Target, Cupin from unclassified Chloroflexota: MSRPELEARLRSEGLDAGAWSNGPGDRYAAHLHGYDKVLVCTAGSIRFGLPEHGGSAVLAVGDRLDLPAGTTHDAVVGPAGVTCLEADLPAGRLAELCRRVAGEW

Starting nanobody, numbered sequentially along the chain: QVQLVESGGGLVQPGGSLRLSCAASGSISNAKEVGWYRQAPGEQRESVASMYKDGYIAYADSVKGRFTISRDNAKNTVALQMNSLKPEDTAVYYCHARFREGRRYINYWGQGTQVTVSS

Here is the predicted structure of the unmutated complex.
């Protein structure tokens, strides 16, 4: 599934997505936001740590993470780097924290 | 375009303090994130302290309670107060800002400032 197709699918849900990329092995400290986020991996991979939920979510190409406001998360970028689409939403628009596998959403 | 210039690095003994400052050539008031990363030789770059546009402030676990990020909107600067420094804090420290521009998030990085903590 190509990046333009993923962008179009997010747009069809009314999501205003922007793209970002990071290099291999980059790490992000645990944080949270007062808004909802939808993340879609379009290249490489990234692992989001979810310490309050006892696990993590690995996103490969086409995978999606719905990340409600107030969800603590950290991240480690995969060995080939990552490119993601990110759409920010007002809090309360996402029903739950959910990873969605490519092809299932 | 935004240019970021760090200052305030140097050599300090364990337990000492340093204050890093980052001057931006353009406004950082609309940045999605501003903050500090560090990288020691042979290691991956890691986030140290970040301020997000919604007001949340994040710190790496290894620096919580010792480092404080702040920003001065009038001077268009971001600062990192580093207290109780340890040899493990030795690294090049980079100022970072992230913006949303249309369909892209754009990262700007400073050139880095060396912090060395040595007994």
């Amino acid at each position: 599934m190509s990046r333009p197709e993923l962008e179009a699918r997010l747009r069809s849900e009314g999501l205003d997505a922007g793209a970002w990329s990071n290099g291999p092995g980059d790490r992000y400290a645990a944080h949270l936001h007062g808004y909802d986020k939808v993340l879609v991996c379009t290249a490489g991979s990234i692992r989001f740590g979810l310490p309050e939920h006892g696990g993590s979510a690995v996103l490969a190409v086409g995978d999606r993470l719905d990340l409600p406001a107030g969800t603590t998360h950290d991240a480690v970028v995969g060995p080939a780097g990552v490119t993601c689409l990110e759409a920010d939403l007002p809090a309360g628009r996402l029903a739950e924290l959910c990873r969605r596998v490519a092809g299932e959403w | 375009q935004v240019q970021l210039v760090e200052s305030g690095g140097g050599l300090v003994q364990p337990g000492g303090s340093l204050r890093l400052s980052c001057a931006a050539s353009g406004s950082i008031s609309n940045a999605k994130e501003v903050g500090w990363y560090r990288q020691a030789p042979g290691e991956q770059r890691e986030s140290v302290a970040s301020m997000y546009k919604d007001g949340y402030i994040a710190y790496a676990d290894s620096v919580k309670g010792r480092f404080t990020i702040s920003r001065d909107n009038a001077k268009n600067t971001v600062a990192l107060q580093m207290n109780s420094l340890k040899p493990e804090d030795t690294a090049v420290y980079y100022c970072h800002a992230r913006f949303r521009e249309g369909r892209r998030y754009i990262n700007y990085w400073g050139q880095g400032t060396q912090v060395t903590v040595s007994s």

All structures and binding effects were computed rather than measured, and could be mistaken.

Predicted binding after Arg100→Trp, in the binder's CDR3, was greatly reduced. The arginine had formed a salt bridge with target Asp16 and a hydrogen bond to the backbone of target Ala17. With tryptophan, the nanobody could not be placed reliably on the target. A bulky neutral ring was probably a poor substitute for a flexible cation beside an acidic residue.

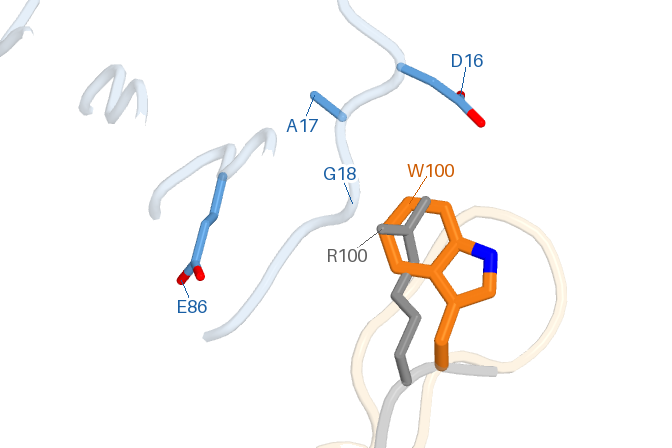
Arg100→Trp near target Asp16, Ala17, Gly18 and Glu86, with the old side chain gray, the new one orange and target residues blue. Each close-up shows one of several predicted models, with close polar atoms joined by dashes; some don't hold up in repeat predictions, and the text doesn't count them.

The CDR3 pair Arg98→Leu and Asn107→Leu was predicted to roughly match the parent sequence, and was not kept. Arg98 had rested against target Trp20 and paired with target Glu86, while Asn107 had grazed target Ser21 and Asn22. Neither leucine held a lasting contact. Binder Lys32, however, gained a hydrogen bond to target Tyr35 and its own salt bridge to Glu86, which may have offset the loss.

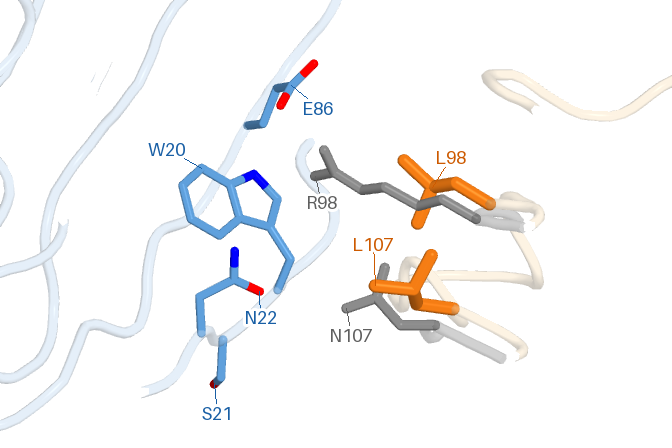
Arg98→Leu and Asn107→Leu with target Trp20, Ser21, Asn22 and Glu86.

Given Tyr56→Trp in CDR2, binding was expected to be much diminished. The tyrosine had lain against target His31 and Leu32, and the variant had no dependable binding pose. The larger indole may have been hard to accommodate along this target loop.

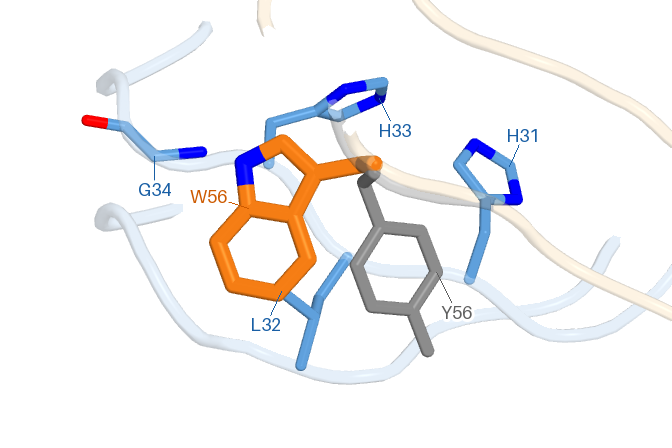
Tyr56→Trp laid onto the parent's pose, with target His31, Leu32, His33 and Gly34.

Modelled binding after Asp54→Leu and Tyr56→Ile fell sharply. In the parent sequence, Asp54 had hydrogen-bonded to the backbone of target Gly34, next to where Tyr56 packed. Leucine could not supply that bond, isoleucine replaced a flat ring with a branched chain, and no convincing complex emerged. This trial could not apportion the loss between the mutations.

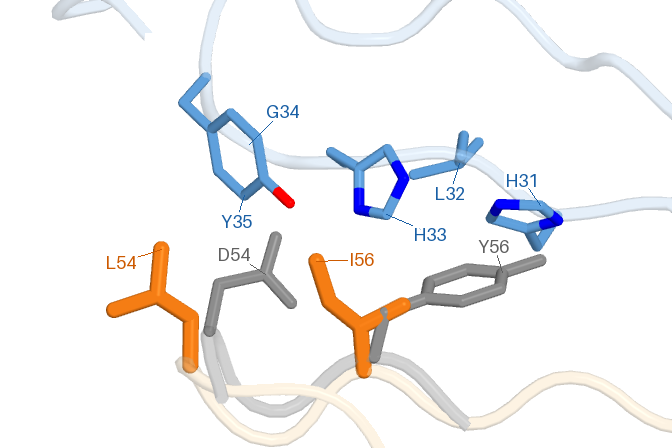
Asp54→Leu and Tyr56→Ile laid onto the parent's pose, with target His31 through Tyr35.

Asp54→Asn was predicted to underperform the parent sequence. The amide lost the hydrogen bond to target Gly34 and only brushed that residue and neighbouring His33. Since asparagine is nearly the same size as aspartate, the result suggested that the site preferred the carboxylate, a stronger hydrogen-bond acceptor.

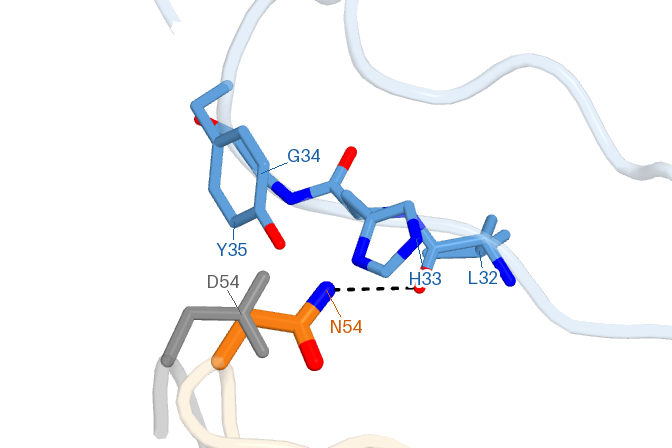
Asp54→Asn with target Leu32, His33, Gly34 and Tyr35.

With Tyr59→Arg in CDR2 and Tyr105→Leu in CDR3, weaker binding was expected. Position 59 only skimmed target Ala29 in either form. Leu105 kept the main-chain hydrogen bond with target Ala19 and still met target Gly18, Trp20 and Glu86, but no longer packed against Ala19. Binder Arg100 gained packing against target Asp16. Leucine may have covered the target strand less well than a ring, though the mutations were not separated.

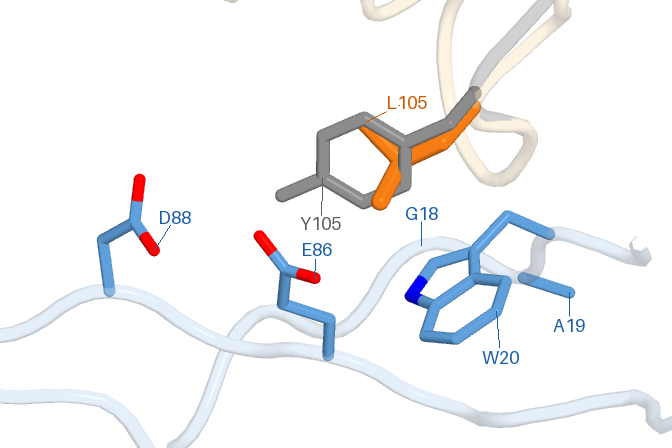
Tyr105→Leu with target Gly18, Ala19, Trp20, Glu86 and Asp88.

Predicted binding after Tyr52→Phe, in CDR2, was greatly improved, and this variant became the parent sequence. The ring stayed against target His31 and His33, while the hydrogen bond to His31 disappeared with the hydroxyl. The contacts alone did not explain the gain. Possibly that bond had not repaid the cost of stripping water from the hydroxyl.

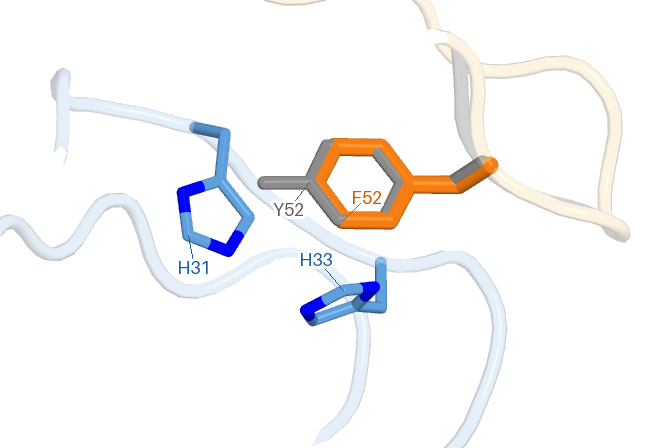
Tyr52→Phe with target His31 and His33.

The combination of Asp54→Pro and Asn107→Gln fell far short of the new parent sequence in the predictions. Proline gave up the aspartate's hydrogen bond to target Gly34 and its packing against target Tyr35. Gln107 formed hydrogen bonds to the target's Ser21 backbone and Asn22, and others appeared from binder Tyr56 to the target's Leu32 backbone and from binder Tyr105 to target Asp88. Binder Arg98 came away from target Trp20. The added bonds apparently did not cover the losses, although neither mutation was tested alone.

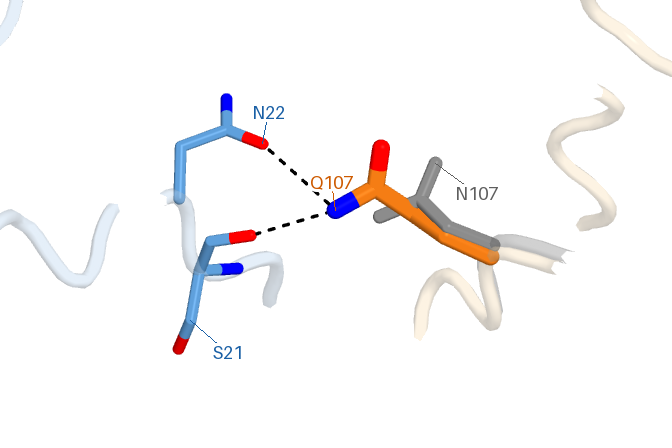
Asn107→Gln with target Ser21 and Asn22.

Given Ala58→Ser in CDR2, much weaker binding was expected. Serine sat against target His31 as alanine had, but contacts shifted elsewhere. Binder Ser47 lost its main-chain hydrogen bond with target Arg27, and binder Tyr56 and Arg98 lost their packing with target His31 and Trp20, respectively. In exchange, binder Arg100 met target Gly18 and binder Tyr105 bonded to the backbone of target Glu86. The hydroxyl may have nudged the nanobody into a poorer fit.

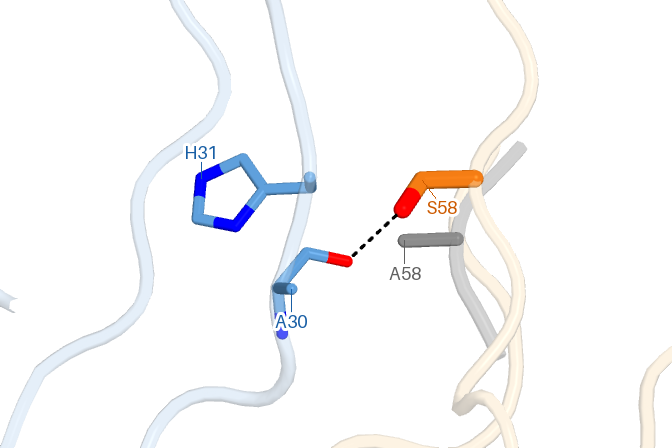
Ala58→Ser with target Ala30 and His31.

Computed binding after Tyr105→Trp dropped steeply. Tryptophan retained the tyrosine's contacts, reached target Asp88 and hydrogen-bonded to the backbone of target Glu86, while binder Gln44 gained a bond to target Arg27. Binder Arg98, however, again lost its packing with target Trp20. The larger ring may have crowded its CDR3 neighbours even as it touched more of the target.

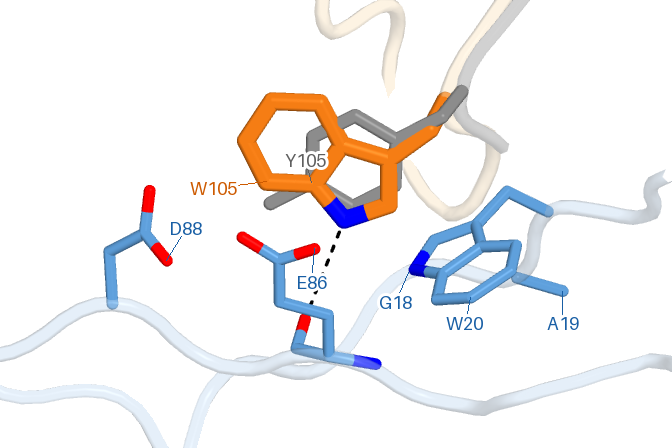
Tyr105→Trp with target Gly18, Ala19, Trp20, Glu86 and Asp88.

Asn30→Gly, in CDR1, was predicted to trail the parent sequence by a wide margin. Neither residue made a persistent contact with the target, so the interface offered no explanation. Glycine might have loosened the loop carrying binder Lys32.

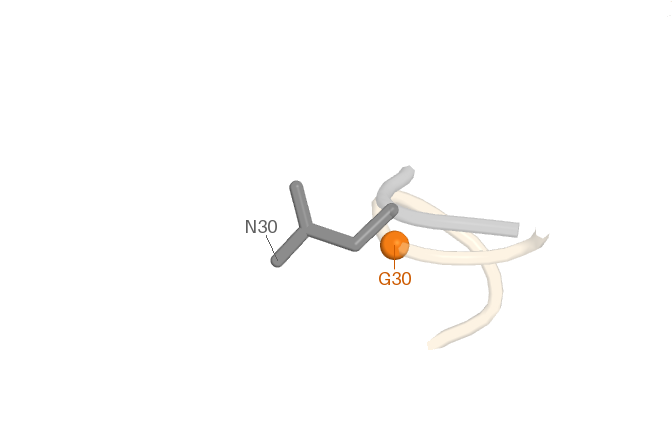
Asn30→Gly, with no target residue close enough to be drawn.

With Lys53→Asp in CDR2, binding was expected to diminish. Lysine had made no stable target contact, and aspartate only grazed target Tyr35. The cause was unclear, though a further negative charge beside binder Asp54 could have disturbed the loop or suited the target's acidic patch poorly.

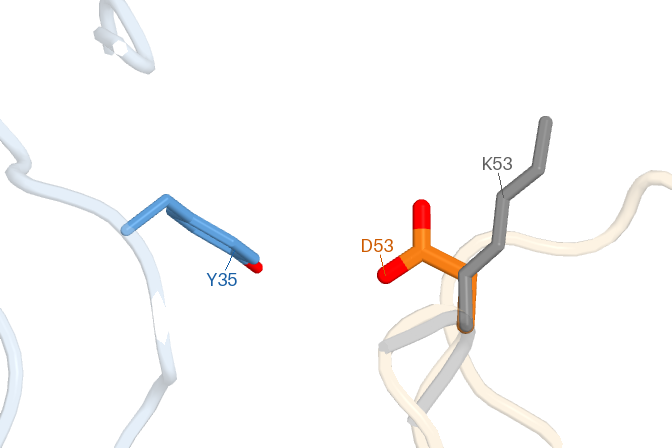
Lys53→Asp with target Tyr35.

Predicted binding after Ala58→Ser together with Asn107→Asp was improved, and both mutations entered the parent sequence. Ser58 still lay against target His31, and Asp107 only brushed target Ser21. The salt bridge to target Glu86 passed from binder Arg98 to binder Lys32, and binder Tyr105 lost its packing with that glutamate. Binder Tyr56 shifted from target His31 to His33, and binder Arg45 met target Asp26.

Because Ala58→Ser alone had fared so poorly on the same parent, Asp107 made the difference in this pairing. It may have acted indirectly, perhaps by attracting binder Arg98. Whether it would have helped without Ser58 was not tested.

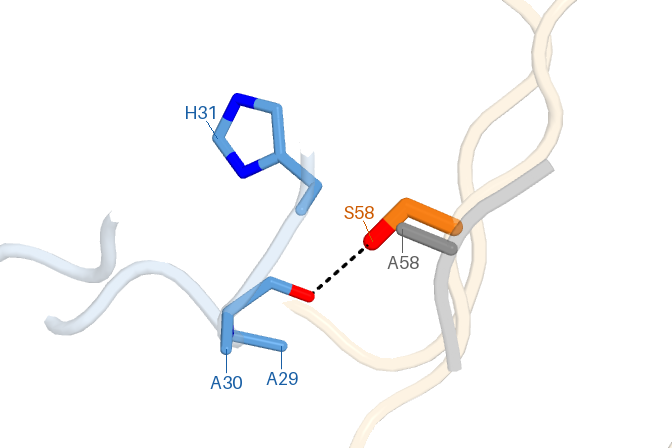
Ala58→Ser with target Ala29, Ala30 and His31.

Phe52→Gln underperformed the parent sequence in the predictions. Glutamine hydrogen-bonded to target Tyr35 but abandoned the packing against target His31 and His33. In the binder's framework, Glu46 gained contact with target Arg27 while Arg45 lost its packing with target Asp26. The histidines seemed better served by an aromatic face than by a flexible polar chain.

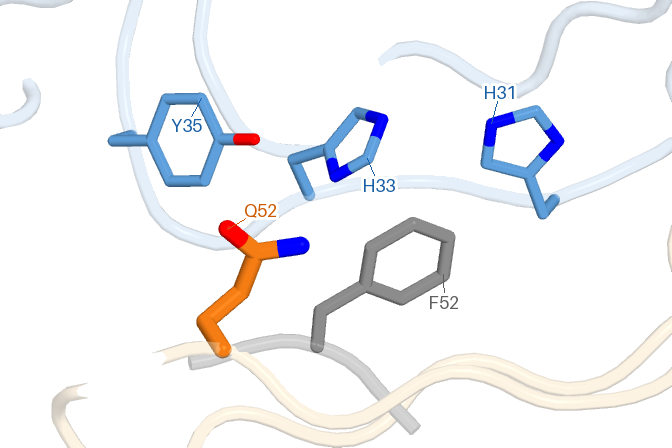
Phe52→Gln with target His31, His33 and Tyr35.

Given Tyr105→Phe, binding was expected to be essentially unaltered, and tyrosine was retained. Phenylalanine preserved the packing along target Gly18, Ala19 and Trp20 and the main-chain bond to Ala19, and also touched target Glu86. The hydroxyl therefore appeared dispensable.

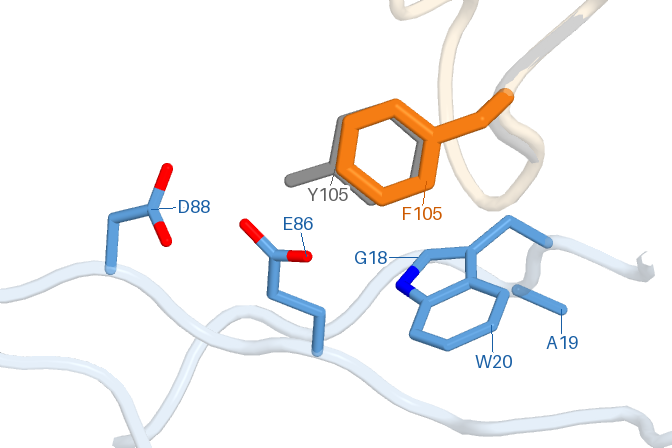
Tyr105→Phe with target Gly18, Ala19, Trp20, Glu86 and Asp88.

Modelled binding after Asp54→Leu alone was severely reduced. The aspartate had bonded to the backbone of target Gly34 and leaned on target Tyr35, and with leucine no reliable pose was found. Like the asparagine trial, this pointed to a need for the carboxylate at this loop.

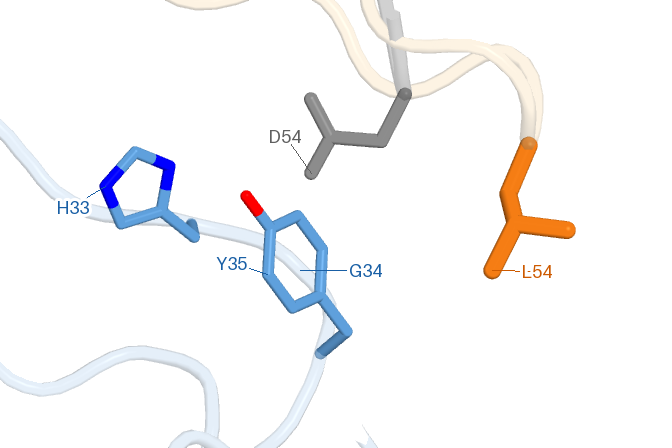
Asp54→Leu with target His33, Gly34 and Tyr35.

Tyr56→Asn was predicted to outperform the parent sequence, and was kept. Tyrosine had spread over target Leu32, His33 and Gly34, whereas asparagine touched only Leu32, and binder Tyr105 regained its packing with target Glu86. A small polar residue may have let CDR2 settle more easily, a reading consistent with the poor results for tryptophan and for the pair containing isoleucine.

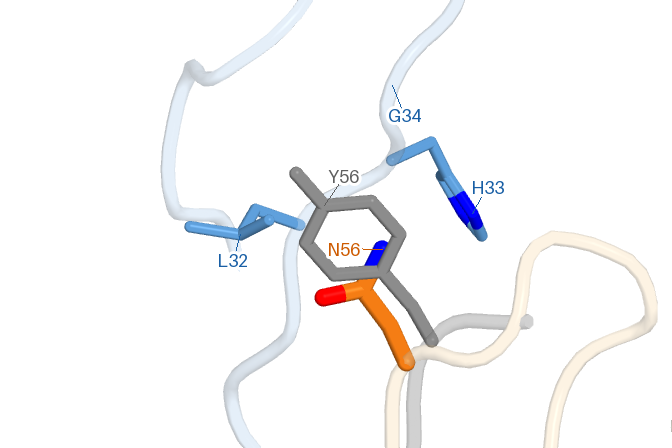
Tyr56→Asn with target Leu32, His33 and Gly34.

The best design overall carried Tyr52→Phe, Tyr56→Asn, Ala58→Ser and Asn107→Asp. Its interface was modelled with confidence, and it was predicted to bind far better than the starting nanobody.

Final sequence: QVQLVESGGGLVQPGGSLRLSCAASGSISNAKEVGWYRQAPGEQRESVASMFKDGNISYADSVKGRFTISRDNAKNTVALQMNSLKPEDTAVYYCHARFREGRRYIDYWGQGTQVTVSS

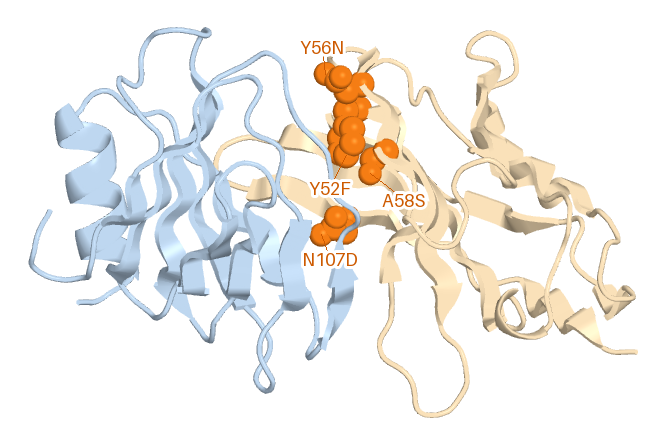
The whole final complex, with the target pale blue, the binder pale orange and side chains that differ from the start as orange spheres.

Along the target loop from His31 to Tyr35, the predictions favored a binder with phenylalanine at 52 against the histidines, aspartate at 54 to bond with the Gly34 backbone, and a compact asparagine at 56. Along the target strand from Gly18 to Trp20, they favored tyrosine or phenylalanine at binder position 105, with arginine at 100 pairing with nearby target Asp16. Binder Ser58 was favored only in company with Asp107.

In the final model, binder Lys32 paired with target Glu86 and Asp88, and framework residues Arg45, Glu46 and Ser47 held the target's Asp26 to Ala29 through salt bridges and backbone hydrogen bonds, though none of these binder positions was varied. The predictions argued against tryptophan at binder positions 56, 100 and 105, glycine at 30, aspartate at 53, glutamine at 52 and every tested replacement of Asp54. They generally preferred side chains of suitable size and charge to those that simply added contacts.